A lone tryptophan lies on the helical face of this target, a DUF4145 domain-containing protein from Actinomycetes, among hydrophobic patches and charged side chains. The binder facing it is a two-helix minibinder of 67 residues.

Target sequence: MSNAVPEKLRREHDEARKCYDSRAFTAAVVMVRRTLEGVCIEAGISERILVKSLKELQSRGMIDGRLADWAQELRVLGNEGAHYTGRPVSREDAVDALAFSEALLDYMFVLAAKFDEFKQRRAASSSDNAASQADAV

Starting binder sequence: MSSMSKEEAREELRRLAEEFSRESPRRFERSLEALGLSPNSPRFKRYISFRKKIFGAFFGELMEEIR

This is the structural model for those sequences.
Amino acid sequence: MSNAVPEKLRREHDEARKCYDSRAFTAAVVMVRRTLEGVCIEAGISERILVKSLKELQSRGMIDGRLADWAQELRVLGNEGAHYTGRPVSREDAVDALAFSEALLDYMFVLAAKFDEFKQRRAASSSDNAASQADAV
Amino acid sequence: MSSMSKEEAREELRRLAEEFSRESPRRFERSLEALGLSPNSPRFKRYISFRKKIFGAFFGELMEEIR
């Protein structure tokens, strides 16, 4: 996983993967739910419940609607796996959770870093142009 | 003509998207394979397609912002 992803989130994802490799599929999905919570915290969002944190992440434009919908599905799945009366978590559920978790982390932290580099160069260029125009007066 | 024009900004954004598209998808594909998914499986293809859609939308929005 890229170093652009915060170290704590990388460890959380690695632990979820270790659960999967040991066939502990319920544990893997619960760990992915923890990763969703961690993503929101790293984005500066700390709502009382995860469903609201994910909505805020989307309303800030940090994820698009498709990614937000899948994150909410993973939250529900993780909640079901955490409850004694919840539905059994399958291997396929754990694969879905891990695949989407990795895509989310890549989107949020790796793609965003590429975009921030571009925005910084463009903002610097605009500032230089403004300074030159002011000097001409 | 050394200042960043709209065309230069669009070209740089295109280049960044191409670099990202080369490195990140290969890492993601290896992760899916490590989960036991065959590249020919419908699930593998669906995750690749999903990733392409969300990243393509991100790039498209950036291109529109500099028009």

The structures and binding outcomes here all come from a predictive model, and none is measured. Each mutant is made from and compared with the template, the best design so far. Edits are always in the binder, and the residues they contact belong to the target.

What does L13Y + L35D do, given that binder L13 rests on target F118, while L35 lies against R17, Y20 and L98 and makes backbone hydrogen bonds to Y20 and R91?

Computed binding goes down sharply. The model cannot place this mutant reliably, so its contacts are unknown. Aspartate probably suits the partly hydrophobic niche at 35 poorly, though the bulkier tyrosine could also contribute.

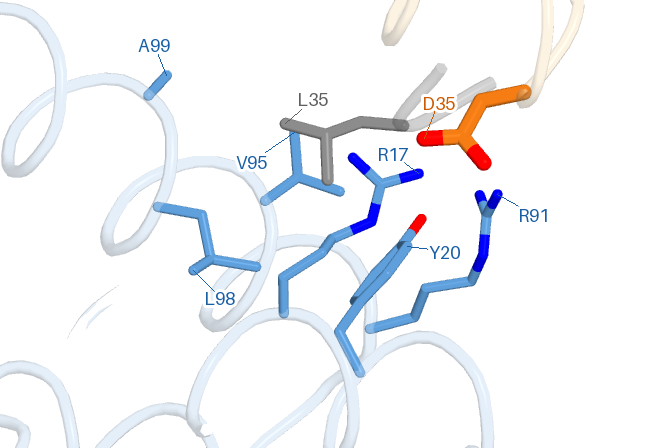
L35D laid onto the template's pose near target R17, Y20 and L98, with the old side chain gray, the new one orange and target residues blue. Here and below, any dashes link polar atoms that lie close in one sampled model; only those that persist from model to model count as bonds in the text.

In the first helix, binder E12 touches target F118 and pairs with R121, and R27 pairs with D106. How does E12P + R27M fare?

It is less likely to bind, by the model, and has no dependable pose. Both edits remove a charge used in a salt bridge, and proline may also distort the helix. Their effects cannot be separated.

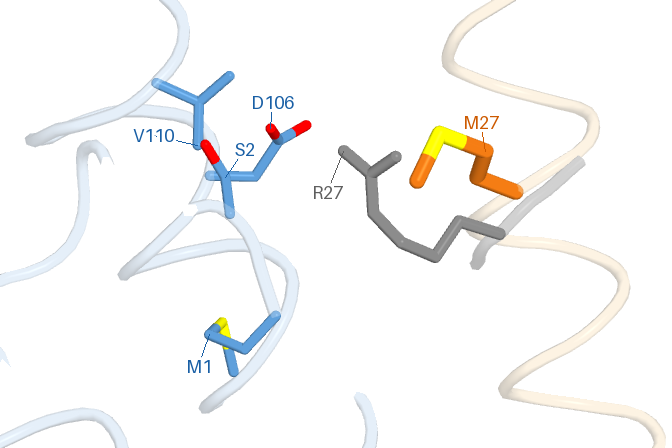
R27M near target S2, D106 and V110.

Binder L32 sits against target A99, and K53, in the second helix, only grazes R66. What follows from L32D + K53P?

Computed binding goes down, and the arrangement of the complex becomes uncertain. A charge on a hydrophobic contact could be costly, as could a mid-helix proline, which lacks the amide hydrogen that helical bonding needs.

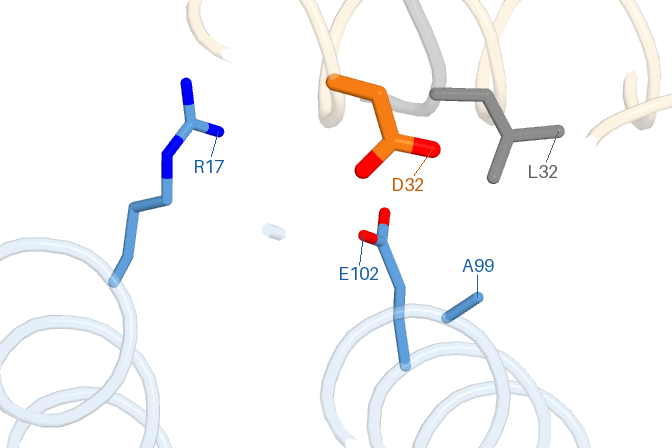
L32D laid onto the template's pose near target R17, A99 and E102.

What about L32F + F50Y, where binder L32 meets target A99 and F50 lies across R66, L67 and the tryptophan, W70?

This mutant is far less likely to bind, by the model, which finds no trustworthy placement. Both side chains grow, so crowding is possible, but there are no contacts to confirm it.

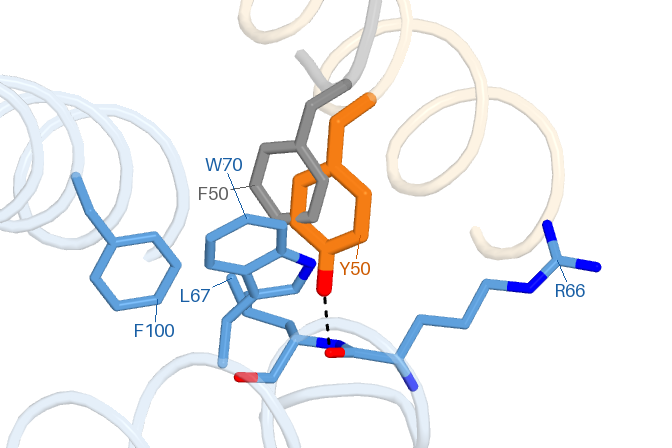
F50Y near target R66, L67 and W70.

Binder Y47 contacts target D96 and A99 and hydrogen-bonds to D96, while L62 leans on F115. Does Y47F + L62F change anything?

Computed binding stays about level, and the template is kept. F47 loses the hydrogen bond but touches W70, D96 and A99, and F62 reaches F118 as well as F115. Either the hydroxyl matters little or the added packing offsets its loss.

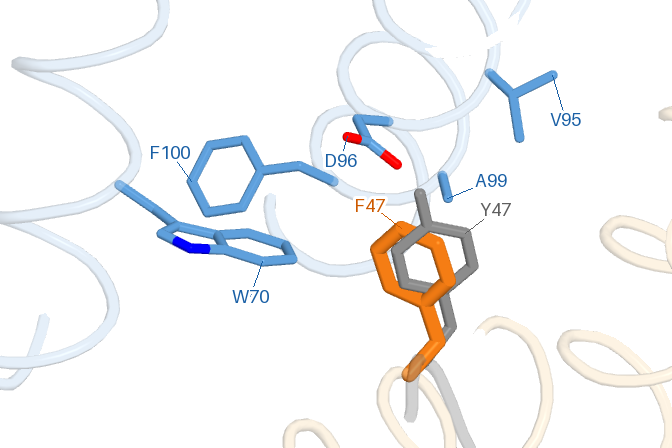
Y47F near target W70, D96 and A99.

How does L16I + L35K compare, when binder L16 touches target F118 and L35 nestles against R17, Y20 and L98?

By the model it is less likely to bind, with no settled pose. Lysine would bring a positive charge beside target R17, and beta-branched isoleucine suits helices less well than leucine. Either could account for the loss.

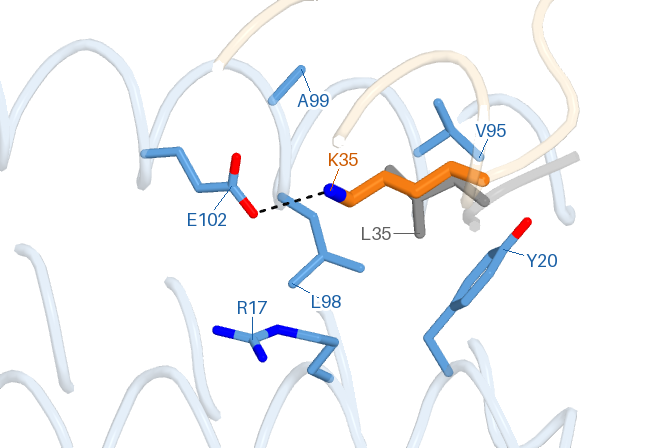
L35K near target R17, Y20 and L98.

The backbone of binder A34 hydrogen-bonds to target R17, and F58 covers Y107, L111 and F115. What comes of A34I + F58M?

Computed binding goes down steeply, leaving no reliable view of the interface. Isoleucine may be too bulky where the binder's backbone approaches the target so closely. The part played by methionine is unclear.

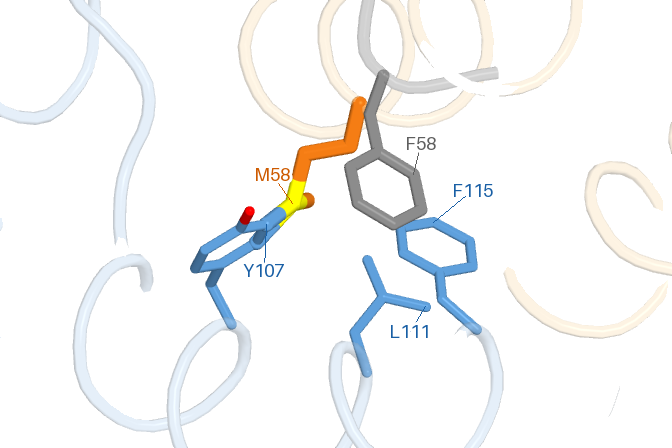
F58M near target Y107, L111 and F115.

What happens with L13E + R27E, which alters a binder contact with target F118 and a salt bridge to D106?

The mutant is much less likely to bind, by the model, and its position is undetermined. E27 would face an acid with an acid, and E13 would put a charge against an aromatic ring. Both are plausible penalties.

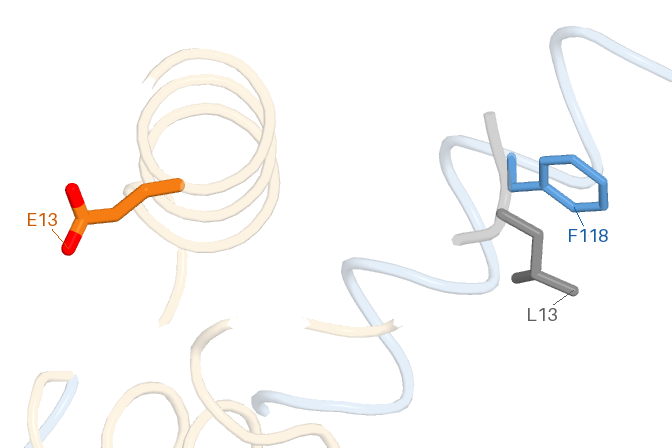
L13E laid onto the template's pose near target F118.

And L13E + F50E, replacing the binder leucine on target F118 and the phenylalanine on R66, L67 and W70?

Computed binding goes down a long way, again without a credible pose. Every mutant so far that alters L13 has lost heavily, suggesting that leucine matters there, although a second edit has always been present.

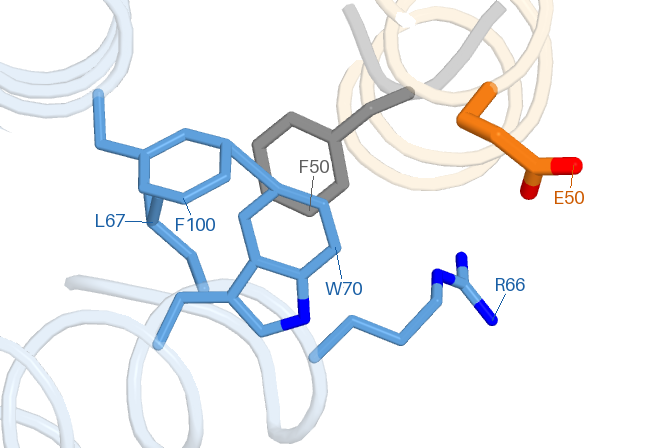
F50E laid onto the template's pose near target R66, L67 and W70.

What does L35M do alone, at the binder position that touches target R17, Y20 and L98 and bonds through its backbone to Y20 and R91?

Computed binding goes up, and this mutant becomes the template. M35 keeps those contacts, while binder E19 gains packing against target K114, F28 against A99 and Y47 against V95. Flexible, uncharged methionine may let the binder settle more closely, and its lack of charge sets it apart from the aspartate and lysine tried here.

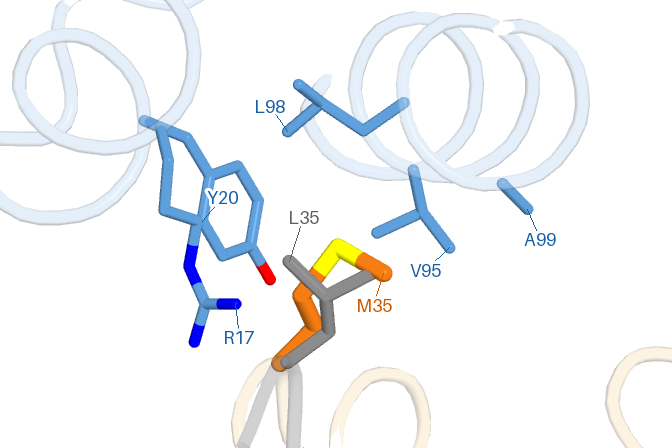
L35M near target R17, Y20 and L98.

Binder F50 still rests on target R66, L67 and W70, and F58 on Y107, L111 and F115. Where does F50R + F58A lead?

It is far more likely to bind, by the model, and both edits enter the template. R50 lies against W70 and forms a salt bridge with E73, while A58 retains Y107 and F115. Binder I54 gains W70, though A9, L13 and L16 lose some contact with F118 or F115, and E61 comes near the like-charged D64.

Arginine suits a spot where a ring adjoins an acid, and alanine may let the helix reseat, but neither edit is tested alone.

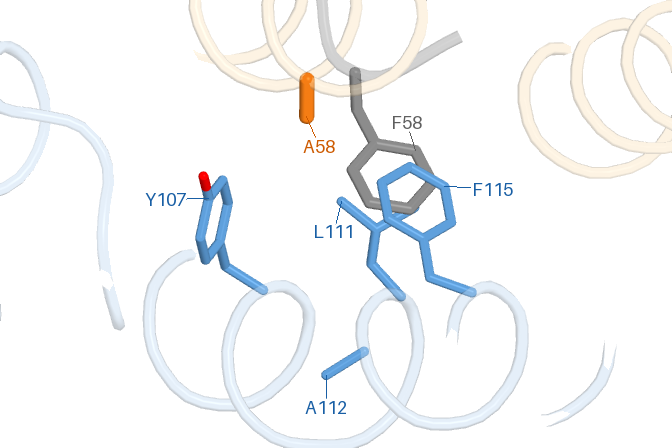
F58A near target Y107, L111 and F115.

With binder R50 now on target W70 and E73, and L62 on F115, F118 and K119, what is the effect of R50I + L62A?

Computed binding goes down markedly. I50 touches R66 and W70 but cannot pair with E73, and A62 keeps only F115. Binder I54 also loses W70 and A58 loses Y107, although A9 regains F118. The missing salt bridge and thinner packing probably share the cost.

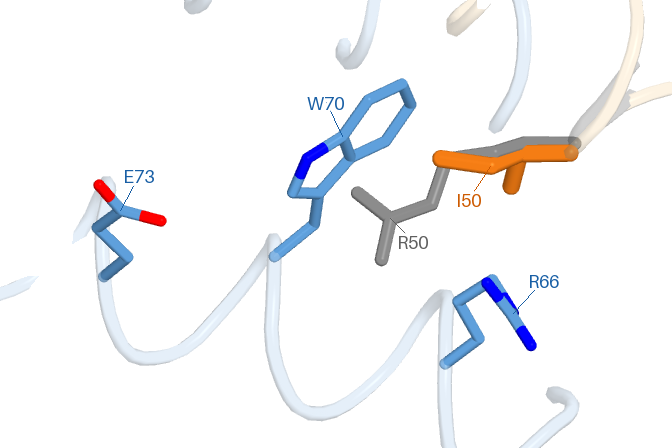
R50I near target R66, W70 and E73.

Binder S31 hydrogen-bonds to target E102. How does S31R perform?

The model rates it far less likely to bind. R31 does form a salt bridge with E102, but it also approaches the target's positive R17. Repulsion and extra bulk probably outweigh the new pairing, a reminder to check every neighbor of an added charge.

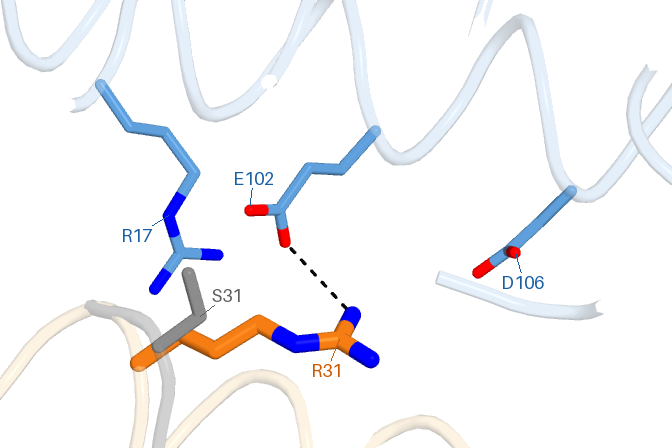
S31R near target R17, E102 and D106.

What results from L32F + R50Q, given that binder L32 now just brushes target A99 and R50 engages W70 and E73?

Computed binding goes down. F32 touches V95, and Q50 stays on W70 without the salt bridge. Small gains elsewhere, including binder L16 on target F118, do not compensate. Both replacements of R50 lose the E73 pairing and fare worse, which supports its value, though L32F also appeared in an earlier losing mutant.

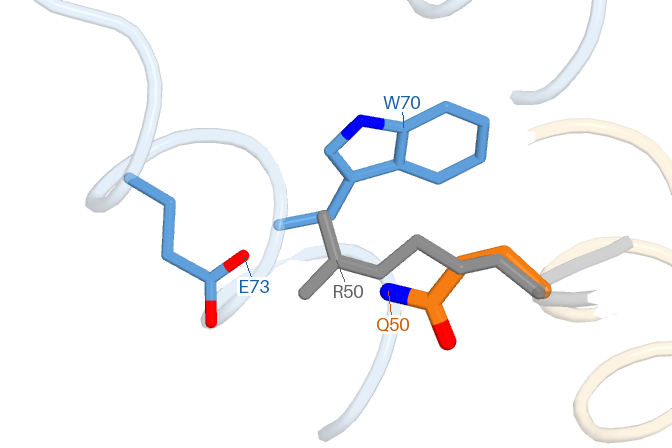
R50Q near target W70 and E73.

Binder K6 makes only glancing contact with target R122, and R51 forms a salt bridge with D106. How does K6P + R51Y turn out?

This mutant is more likely to bind, by the model, and takes over as template. Y51 lies against A103 and D106 and hydrogen-bonds to D106, while P6 has no lasting target contact. Binder M4 picks up R122 and A9 picks up F118, but Y47 loses V95, A58 loses Y107 and R15 nears the like-charged R121.

Tyrosine may help by adding packing while keeping a polar link. Proline, well tolerated at the start of a helix, could contribute too.

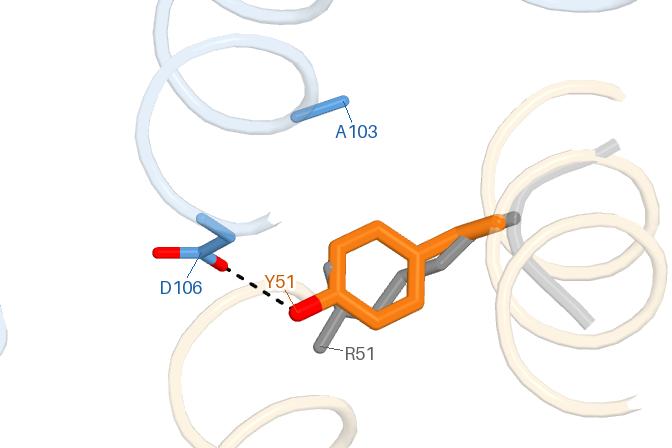
R51Y near target A103 and D106.

What does M1S + Y47L bring, when binder M1 skims target N129 and Q133, and Y47 touches W70, D96 and A99 and hydrogen-bonds to D96?

Computed binding is essentially unchanged, so the template stands. S1 makes no consistent contact, and L47 keeps W70 and A99 while giving up D96. Together with Y47F, this suggests that the hydrogen bond is dispensable.

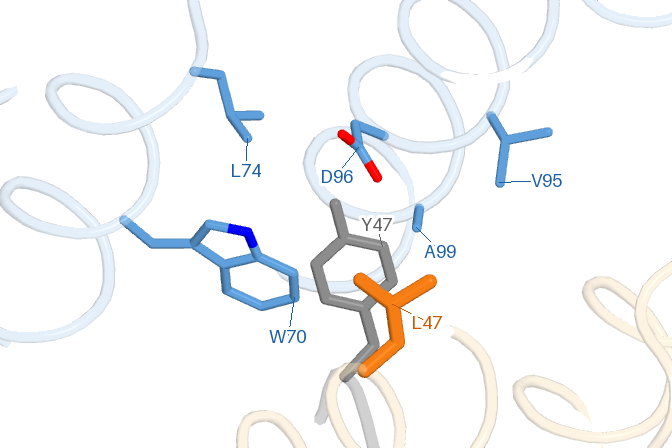
Y47L near target W70, D96 and A99.

The best design overall carries K6P + L35M + F50R + R51Y + F58A. It is far more likely to bind than the starting design, by the model, and its interface is confidently predicted.

Final binder sequence: MSSMSPEEAREELRRLAEEFSRESPRRFERSLEAMGLSPNSPRFKRYISRYKKIFGAAFGELMEEIR

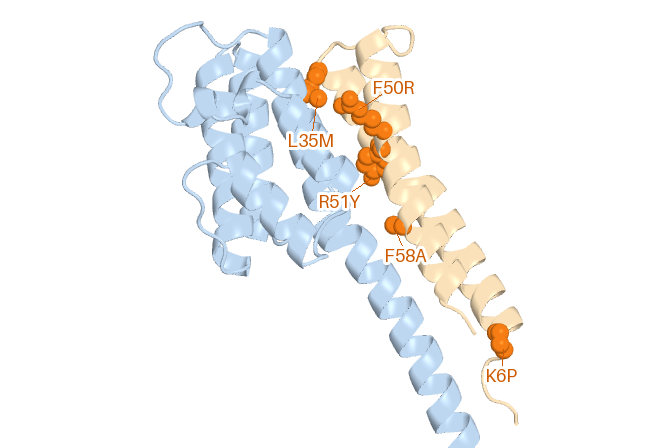
The final complex, with the target pale blue, the binder pale orange and the side chains changed from the start as orange spheres.

For this target, the predictions favor a hydrophobic strip bordered by well-matched polar groups. Binder L13, L16, F20, F55, F59 and L62 cover the target surface formed by Y107, V110, L111, F115 and F118, and I54 reaches L67 and W70. Methionine at binder 35 suits target R17, Y20 and L98. Phenylalanine is tolerated at 62, as is phenylalanine or leucine at 47.

Around that strip, the favored combination has arginine at binder 50 for target W70 and E73, alanine at 58, and tyrosine at 51 for A103 and D106. It retains the salt bridges from binder E12, E19, R27 and R43 to target R121, K114, D106 and D96, respectively, and a small hydrogen-bonding serine at 31.

The clearest thing to avoid is arginine at binder 31, beside target R17. On the weaker evidence of paired edits, the predictions also disfavor charge at binder 13, 32 or 35, extra bulk at 13, 32 or 34, alanine at 62, proline in mid-helix, and giving up the arginine at 27 or 50.